Client: My target is a PqqD family protein from Nitrobacteraceae. The site mixes acidic and basic side chains with small hydrophobic patches. How does an antibody cover the greasy parts without burying charges unpaired?

Target: MKSCVVFRPNPPKLFMLNLNAWLIFELCDGSSPDHVAQRYRKSVADQMSEREADRHLTIGIKNLHDQGLIELKVTD

Starting Fv: VH: QVQLVQSGAEVKKPGASVKVSCKAFGYTSTLYLIHWVRQAPGQGLEWVGWININNGQTRYAQKFQGRVTMTRDTSISTAYMELSRLRSDDTAVYYCARSEIIFIGVFDSWGQGTMVTVSS VL: DIQMTQSPSSVSASVGDRVTIACQASQYISSNLNWYQQRPGKAPQLLIYKAYILESGVPSRFSGSGSGTDFTLTINSLQPEDFATYYCQQGYSLRITFGGGTKLEIK

Computed backbone of the complex, before any changes:
């Protein structure tokens, strides 16, 4: 399985997520950004350096946020 | 490719205010913070505060609380720092720097600096 | 606020030397320690983040290590362009603090 379909209910829309976007979406479970980054680096360690993993994560999170699939907050 | 460009040098008298701008080029998202960091002549780096470009939330260093106001205008990709009740020991180069919202505290891009001179 | 203490405050070294700069946090900061280089008359530039990850374009002669409260920056084979001031900075707290800086001068 190379993709995932995700439904955003408001406004209603279906999204097709490739494997990388799907992985990042699943990692954004309310955990801290440091924890998410650590898990992502481990998941892609055989494919890229830690610096590259952090770059890919940043881009993936921005894309998911812009589509309304995740929220980002800076906690006090 | 991402660039921060600051407003020009300022000369002010004690008691005045200064407003420094920081314009971001090459960004397509608002998911970042702009930090302000100052450096007095011959001295180290001193963090002033940050503003979240996405939502306008701010955090200031305790010594500047009550004298600094940070704002942003997302329509022109510009952040501002205003420092009031200036005194001679506020003379410094003021830098803006960016961090990604998910890597808060990592200053991956810096402006060129704005010299603010406070003299009688 | 978390205090960051750098040592030494200055160091004289020759091209080709190994130089180590220390940074200590007043409390636990995990690996949320960053290093910046500032050449005379220039803005600071990120060298290393998360204690050990090199920023893009940073030569491999730079390395960082440490966790918790004690951190080091190492330059393995000093080059002429490395004469600058180096700052550590914690990003653990939402209130950022810098070390006092270490000036690296040519002997």
């Amino acid at each position: 399985m190379k993709s995932c379909v995700v439904f955003r209910p408001n406004p209603p829309k279906l999204f097709m997520l490739n494997l990388n976007a799907w992985l990042i979406f699943e990692l954004c479970d309310g955990s801290s950004p440091d924890h998410v980054a650590q898990r992502y680096r481990k998941s892609v360690a055989d494919q890229m350096s830690e610096r590259e993993a952090d770059r890919h994560l940043t881009i993936g999170i921005k894309n998911l946020h812009d589509q309304g699939l995740i929220e980002l907050k800076v906690t006090d | 490719q991402v660039q921060l460009v600051q407003s020009g040098a300022e000369v002010k008298k004690p008691g005045a205010s200064v407003k420094v701008s920081c314009k971001a080029f090459g960004y397509t998202s608002t998911l970042y913070l702009i930090h302000w960091v100052r450096q007095a002549p011959g001295q180290g780096l001193e963090w002033v505060g940050w503003i979240n470009i996405n939502n306008g939330q701010t955090r200031y260093a305790q010594k500047f609380q009550g004298r600094v106001t940070m704002t942003r205008d997302t329509s022109i990709s510009t952040a501002y720092m205003e420092l009031s009740r200036l005194r001679s020991d506020d003379t410094a180069v003021y830098y803006c720097a960016r961090s990604e919202i998910i890597f808060i505290g990592v200053f991956d891009s810096w402006g060129q600096g704005t010299m603010v001179t406070v003299s009688s | 606020d978390i205090q960051m203490t750098q040592s030494p405050s200055s160091v004289s070294a020759s091209v080709g030397d190994r130089v180590t700069i220390a940074c200590q946090a007043s409390q636990y900061i995990s690996s949320n320690l960053n290093w910046y280089q500032q050449r005379p008359g220039k803005a600071p530039q990120l060298l290393i983040y998360k204690a050990y990850i090199l920023e893009s374009g940073v030569p491999s002669r730079f390395s960082g290590s440490g966790s918790g409260t004690d951190f080091t920056l190492t330059i393995n084979s000093l080059q002429p362009e490395d004469f600058a001031t180096y700052y550590c900075q914690q990003g653990y707290s939402l209130r950022i603090t810098f070390g006092g800086g270490t000036k690296l001068e040519i002997k």

Consultant: Take it edit by edit. Every structure and outcome here reflects a computed picture of the interface, with nothing measured at the bench. Numbering is sequential along each chain, and binder residues carry VH or VL.

Client: Round one is VL Y52R. The tyrosine lies against target E50 and hydrogen-bonds to it.

Consultant: It ranks higher and becomes the current lead. Arginine forms a salt bridge with target E50, and a full charge probably suits that carboxylate better than a hydroxyl does.

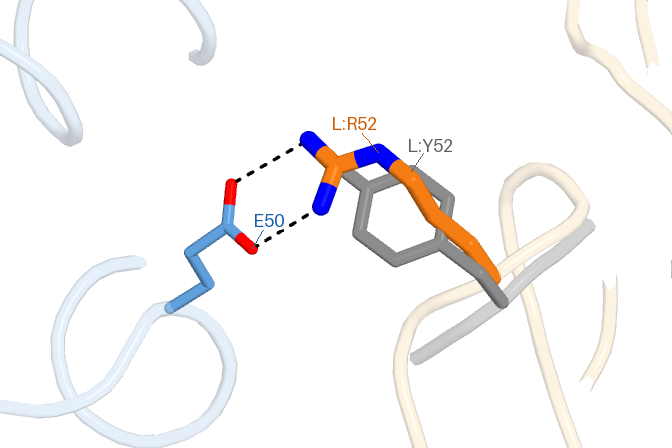
VL Y52R beside target E50, with the old side chain gray, the new one orange and target residues blue. Here and below, any dashes link polar atoms that lie close in one sampled model; the text follows the consensus of the predictions, so the two can differ.

Client: What about VH L31Q with VL Y49A? The leucine contacts target K62, H65 and L72; the framework tyrosine contacts target R51 and D54, hydrogen-bonding to the latter.

Consultant: Predicted affinity is far lower, and no reliable pose emerges. Making the leucine polar and removing the ring could each cost packing, but their effects can't be separated.

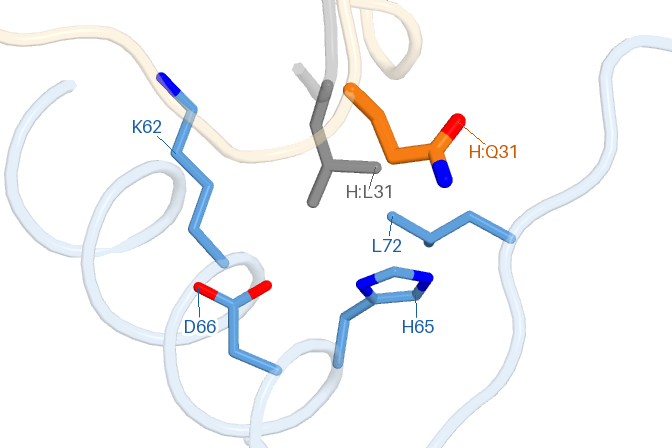
VH L31Q, laid onto the earlier pose, with target K62, H65, D66 and L72.

Client: And VH I104P, where isoleucine rests on target V74?

Consultant: The ranking hardly moves, so the current lead stays. Proline has no stable contact, VH W50 loses target V74, and VL L94 loses target V74 and D76. The contacts don't explain why this costs so little.

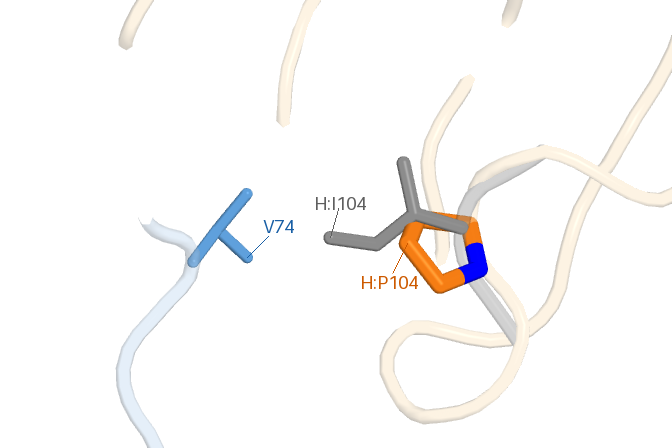
VH I104P with target V74.

Client: Next come VH S29D and VH R59Y. The serine grazes target K62, and the arginine forms a salt bridge with target D76.

Consultant: The pair is computed to be about neutral and isn't kept. Aspartate gains a salt bridge to target K62, while tyrosine only brushes target D76 and VH I102 loses target L57. Gains and losses may cancel.

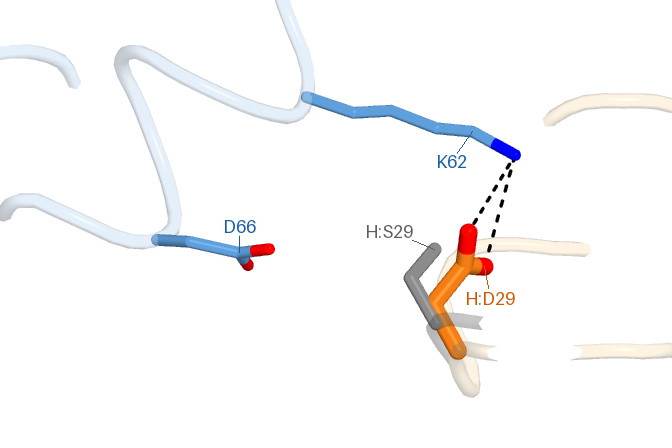
VH S29D with target K62 and D66.

Client: Suppose VH S29Y comes with VH I102W. Besides the serine near target K62, that replaces an isoleucine lying on target L57, T58 and I61.

Consultant: That is a poorer predicted binder. Tyrosine reaches target K62 and D66; tryptophan keeps target I61 but trades L57 and T58 for P33 and L72. The indole may be too bulky for the original seat, though either edit could be responsible.

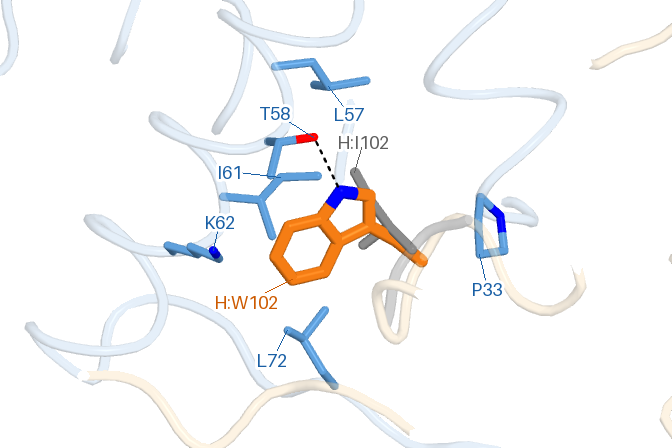
VH I102W with target P33, L57, T58, I61, K62 and L72.

Client: How about VH I102F at that same isoleucine, plus VH N52D, whose asparagine just reaches target V74?

Consultant: It ranks about level, and neither edit is adopted. Phenylalanine contacts target P33, V36, L57 and I61, while aspartate stays marginal at target V74. The hydrophobic patch seems to accept a ring without clear benefit.

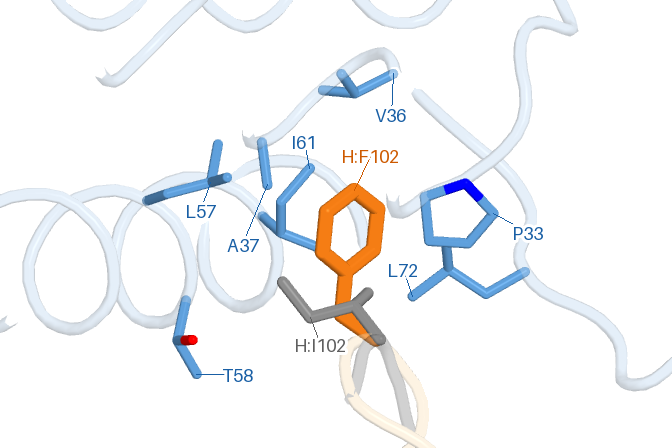
VH I102F with target P33, V36, A37, L57, T58, I61 and L72.

Client: VH F103Y adds a hydroxyl to a ring that sits on target A37 and D54. What happens?

Consultant: The edit is computed to be unfavorable. Tyrosine keeps both contacts and adds a hydrogen bond to target D54. That bond may not repay the cost of stripping water from the polar groups.

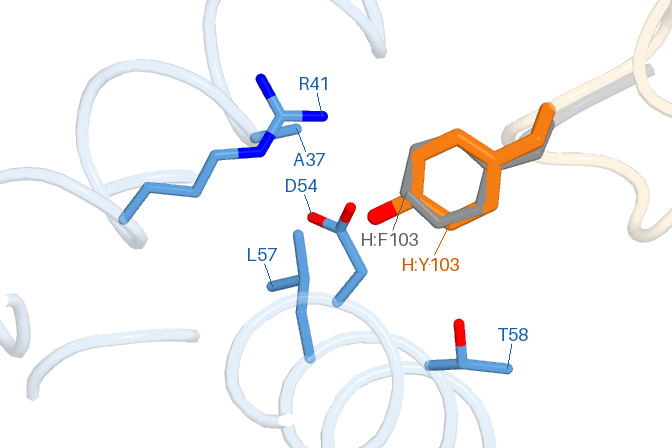
VH F103Y with target A37, R41, D54, L57 and T58.

Client: Then VH L31I with VL R52Y, changing the leucine on target K62, H65 and L72 and the arginine paired with target E50?

Consultant: This ranks far lower, with no trustworthy pose. Undoing round one presumably accounts for part of the drop. Its size suggests that isoleucine, branched closer to the backbone, also fits poorly.

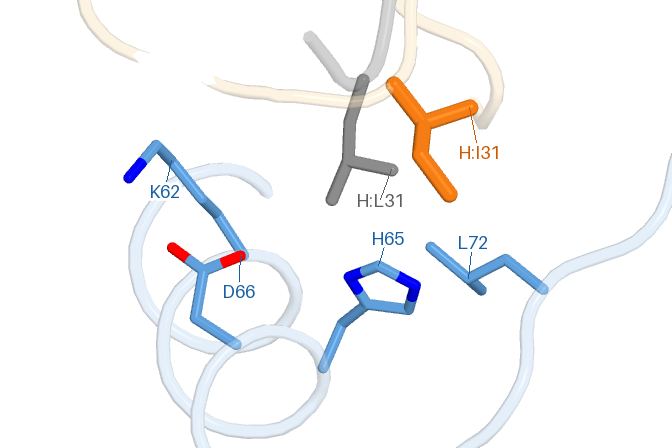
VH L31I with target K62, H65, D66 and L72.

Client: What does VH R59K do, given the arginine's salt bridge to target D76?

Consultant: Predicted affinity is essentially unchanged, and arginine stays. Lysine makes the same bridge, so either cation appears to serve.

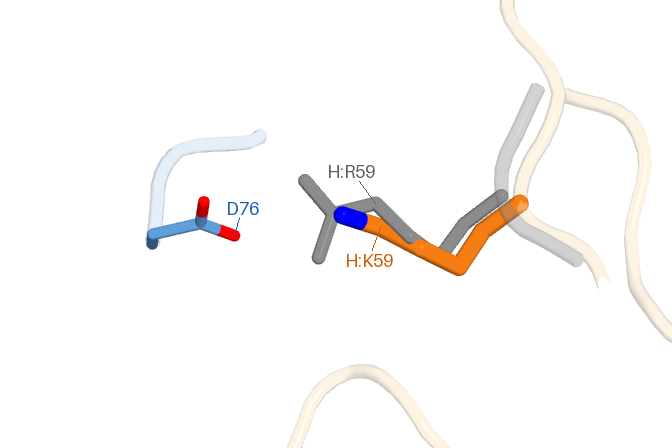
VH R59K with target D76.

Client: And VL I53R? The isoleucine lies against target E50 and R51.

Consultant: It is a much poorer predicted binder, and its placement is uncertain. Although target E50 offers an opposite charge, target R51 may repel the arginine, and compact nonpolar packing is probably lost.

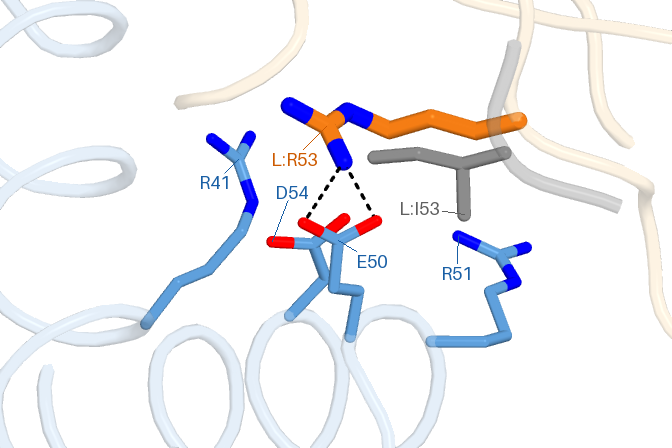
VL I53R with target R41, E50, R51 and D54.

Client: Take VL I53K at that spot, with VH I102F replacing the isoleucine on target L57, T58 and I61.

Consultant: Predicted affinity falls a long way, and there is no dependable pose to inspect. Lysine is the likelier cause, since the phenylalanine is tolerated in round six and arginine alone at VL 53 ranks far lower.

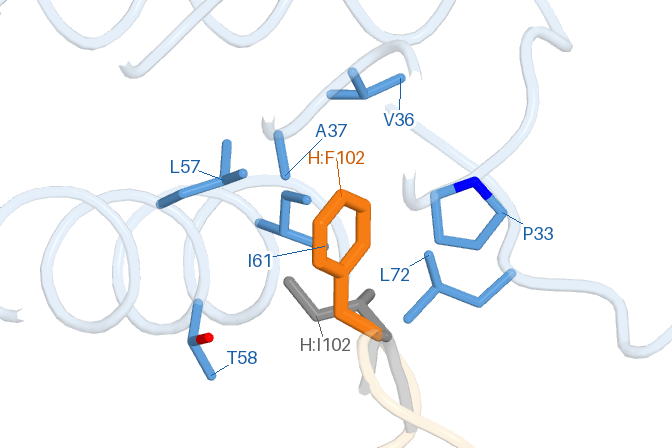
VH I102F with target P33, V36, A37, L57, T58, I61 and L72.

Client: What if VH I102P replaces that same isoleucine, while VL E55Q changes the glutamate paired with target R51?

Consultant: The design ranks lower. Proline touches target P33, L57 and I61, but glutamine finds no lasting partner. VL Y49 loses target R51, VH I101 loses target V74, and VL K50 nears the like-charged target R41. Those changes plausibly outweigh a new hydrogen bond from VH Q57 to the target V74 backbone, though neither edit is isolated.

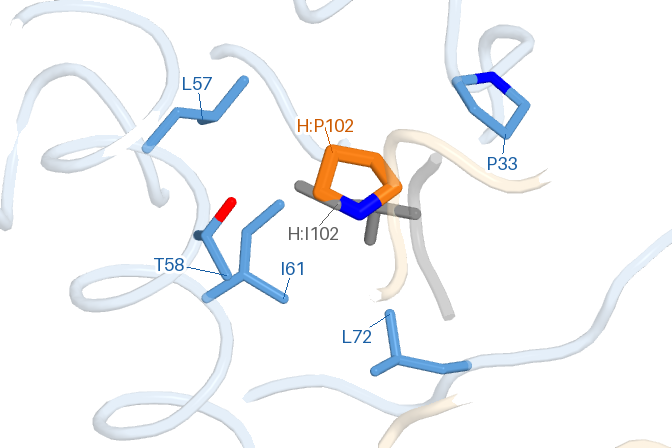
VH I102P with target P33, L57, T58, I61 and L72.

Client: How do VH I104R and VL L94Y fare? Both old residues contact target V74, and the leucine also meets target D76.

Consultant: Together they are computed to be favorable, and both enter the current lead. Arginine hydrogen-bonds to the backbone of target T75, and tyrosine lies against target D76. More polar partners may suit this end of the loop, but the credit belongs to the pair.

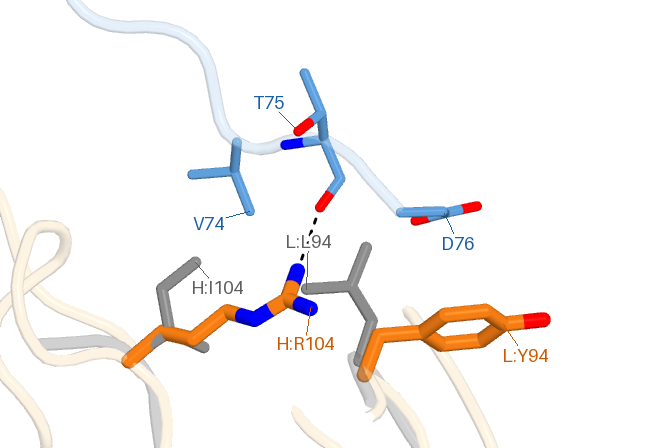
VL L94Y and VH I104R with target V74, T75 and D76.

Client: Now VL I53H and VL S56H. The isoleucine contacts target E50 and R51, and the serine skims target R51.

Consultant: They rank far below the current lead. VL H53 touches target R41 and E50, hydrogen-bonding to the latter, but leaves target R51, which VL H56 only brushes. Losing the isoleucine's fit would be consistent with all three substitutions there, although VL S56H may contribute.

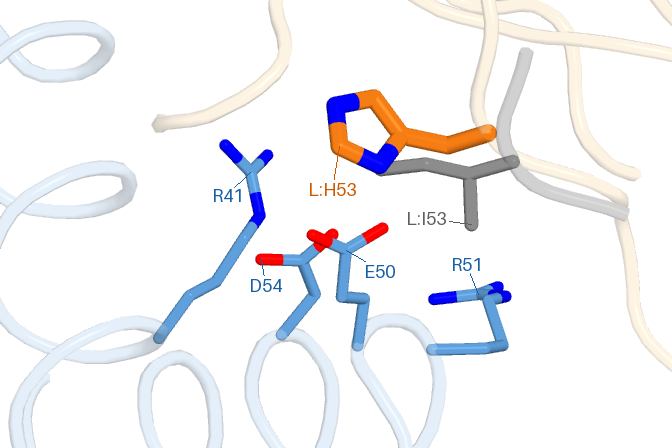
VL I53H with target R41, E50, R51 and D54.

Client: What of VH L33F with VH N52Y? The leucine has no consistent target contact, and the asparagine scarcely meets target V74.

Consultant: Predicted affinity is higher, and this becomes the current lead. Both rings settle against target V74, as does VH Q57, while VH I101 shifts from target V74 to L72. The larger side chains probably enclose the valine more fully, though their separate shares are unknown.

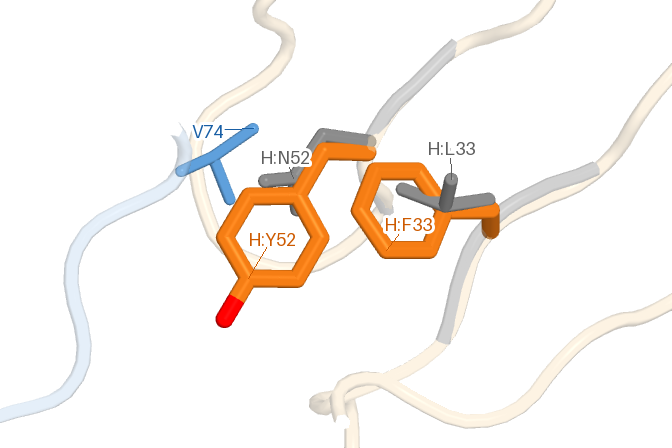
VH N52Y and VH L33F with target V74.

Client: And VH N54K with VH V106I, where neither original residue holds a target contact?

Consultant: The ranking is much the same, so neither is carried forward. Lysine reaches target H65, while isoleucine still makes no stable contact. An extra touch at the rim apparently adds little.

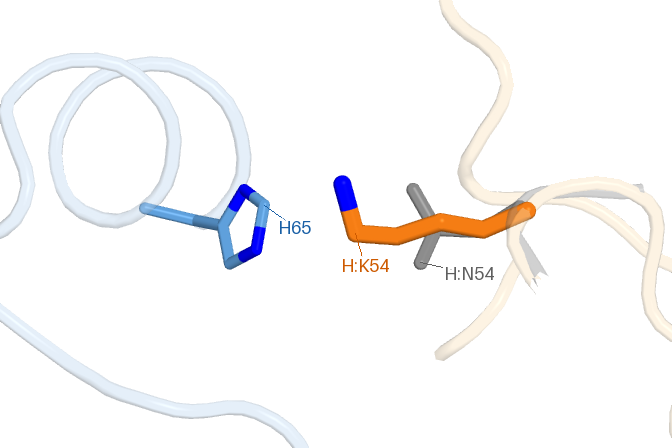
VH N54K with target H65.

Client: Which design is best overall?

Consultant: The one carrying VL Y52R, VL L94Y, VH I104R, VH L33F and VH N52Y. It ranks far above the start, with a moderately confident predicted interface.

Final Fv: VH: QVQLVQSGAEVKKPGASVKVSCKAFGYTSTLYFIHWVRQAPGQGLEWVGWIYINNGQTRYAQKFQGRVTMTRDTSISTAYMELSRLRSDDTAVYYCARSEIIFRGVFDSWGQGTMVTVSS VL: DIQMTQSPSSVSASVGDRVTIACQASQYISSNLNWYQQRPGKAPQLLIYKARILESGVPSRFSGSGSGTDFTLTINSLQPEDFATYYCQQGYSYRITFGGGTKLEIK

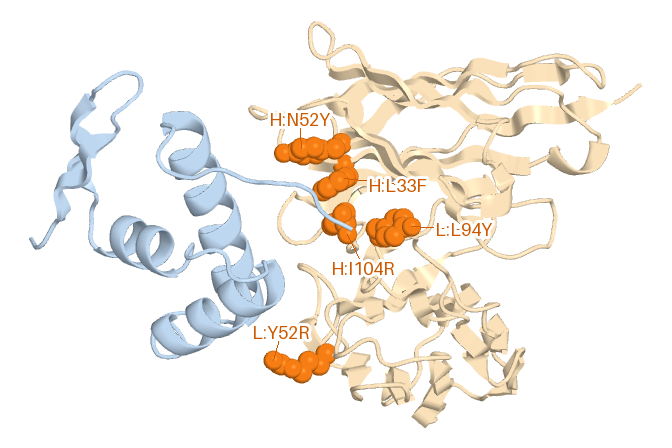
The final complex, target pale blue and binder pale orange, with side chains that differ from the start as orange spheres.

Client: So what does this target want from a binder?

Consultant: The predictions favor matched charges: VL R52 at target E50, VL K50 at target D34, VL E55 at target R51, VH E100 at target K62, and arginine or lysine at VH 59 for target D76. Along the loop they favor aromatic VH F33, W50 and Y52 around target V74, with VH R104 and VL Y94 meeting target T75 and D76.

On the helices they favor keeping nonpolar VH L31, VH I102, VH F103 and VL I53, along with the ring of VL Y49, though the evidence for VH L31, VH I102 and VL Y49 comes only from paired edits. They argue against a basic residue or histidine at VL 53 and a hydroxyl on VH F103, even where the change brings a new hydrogen bond.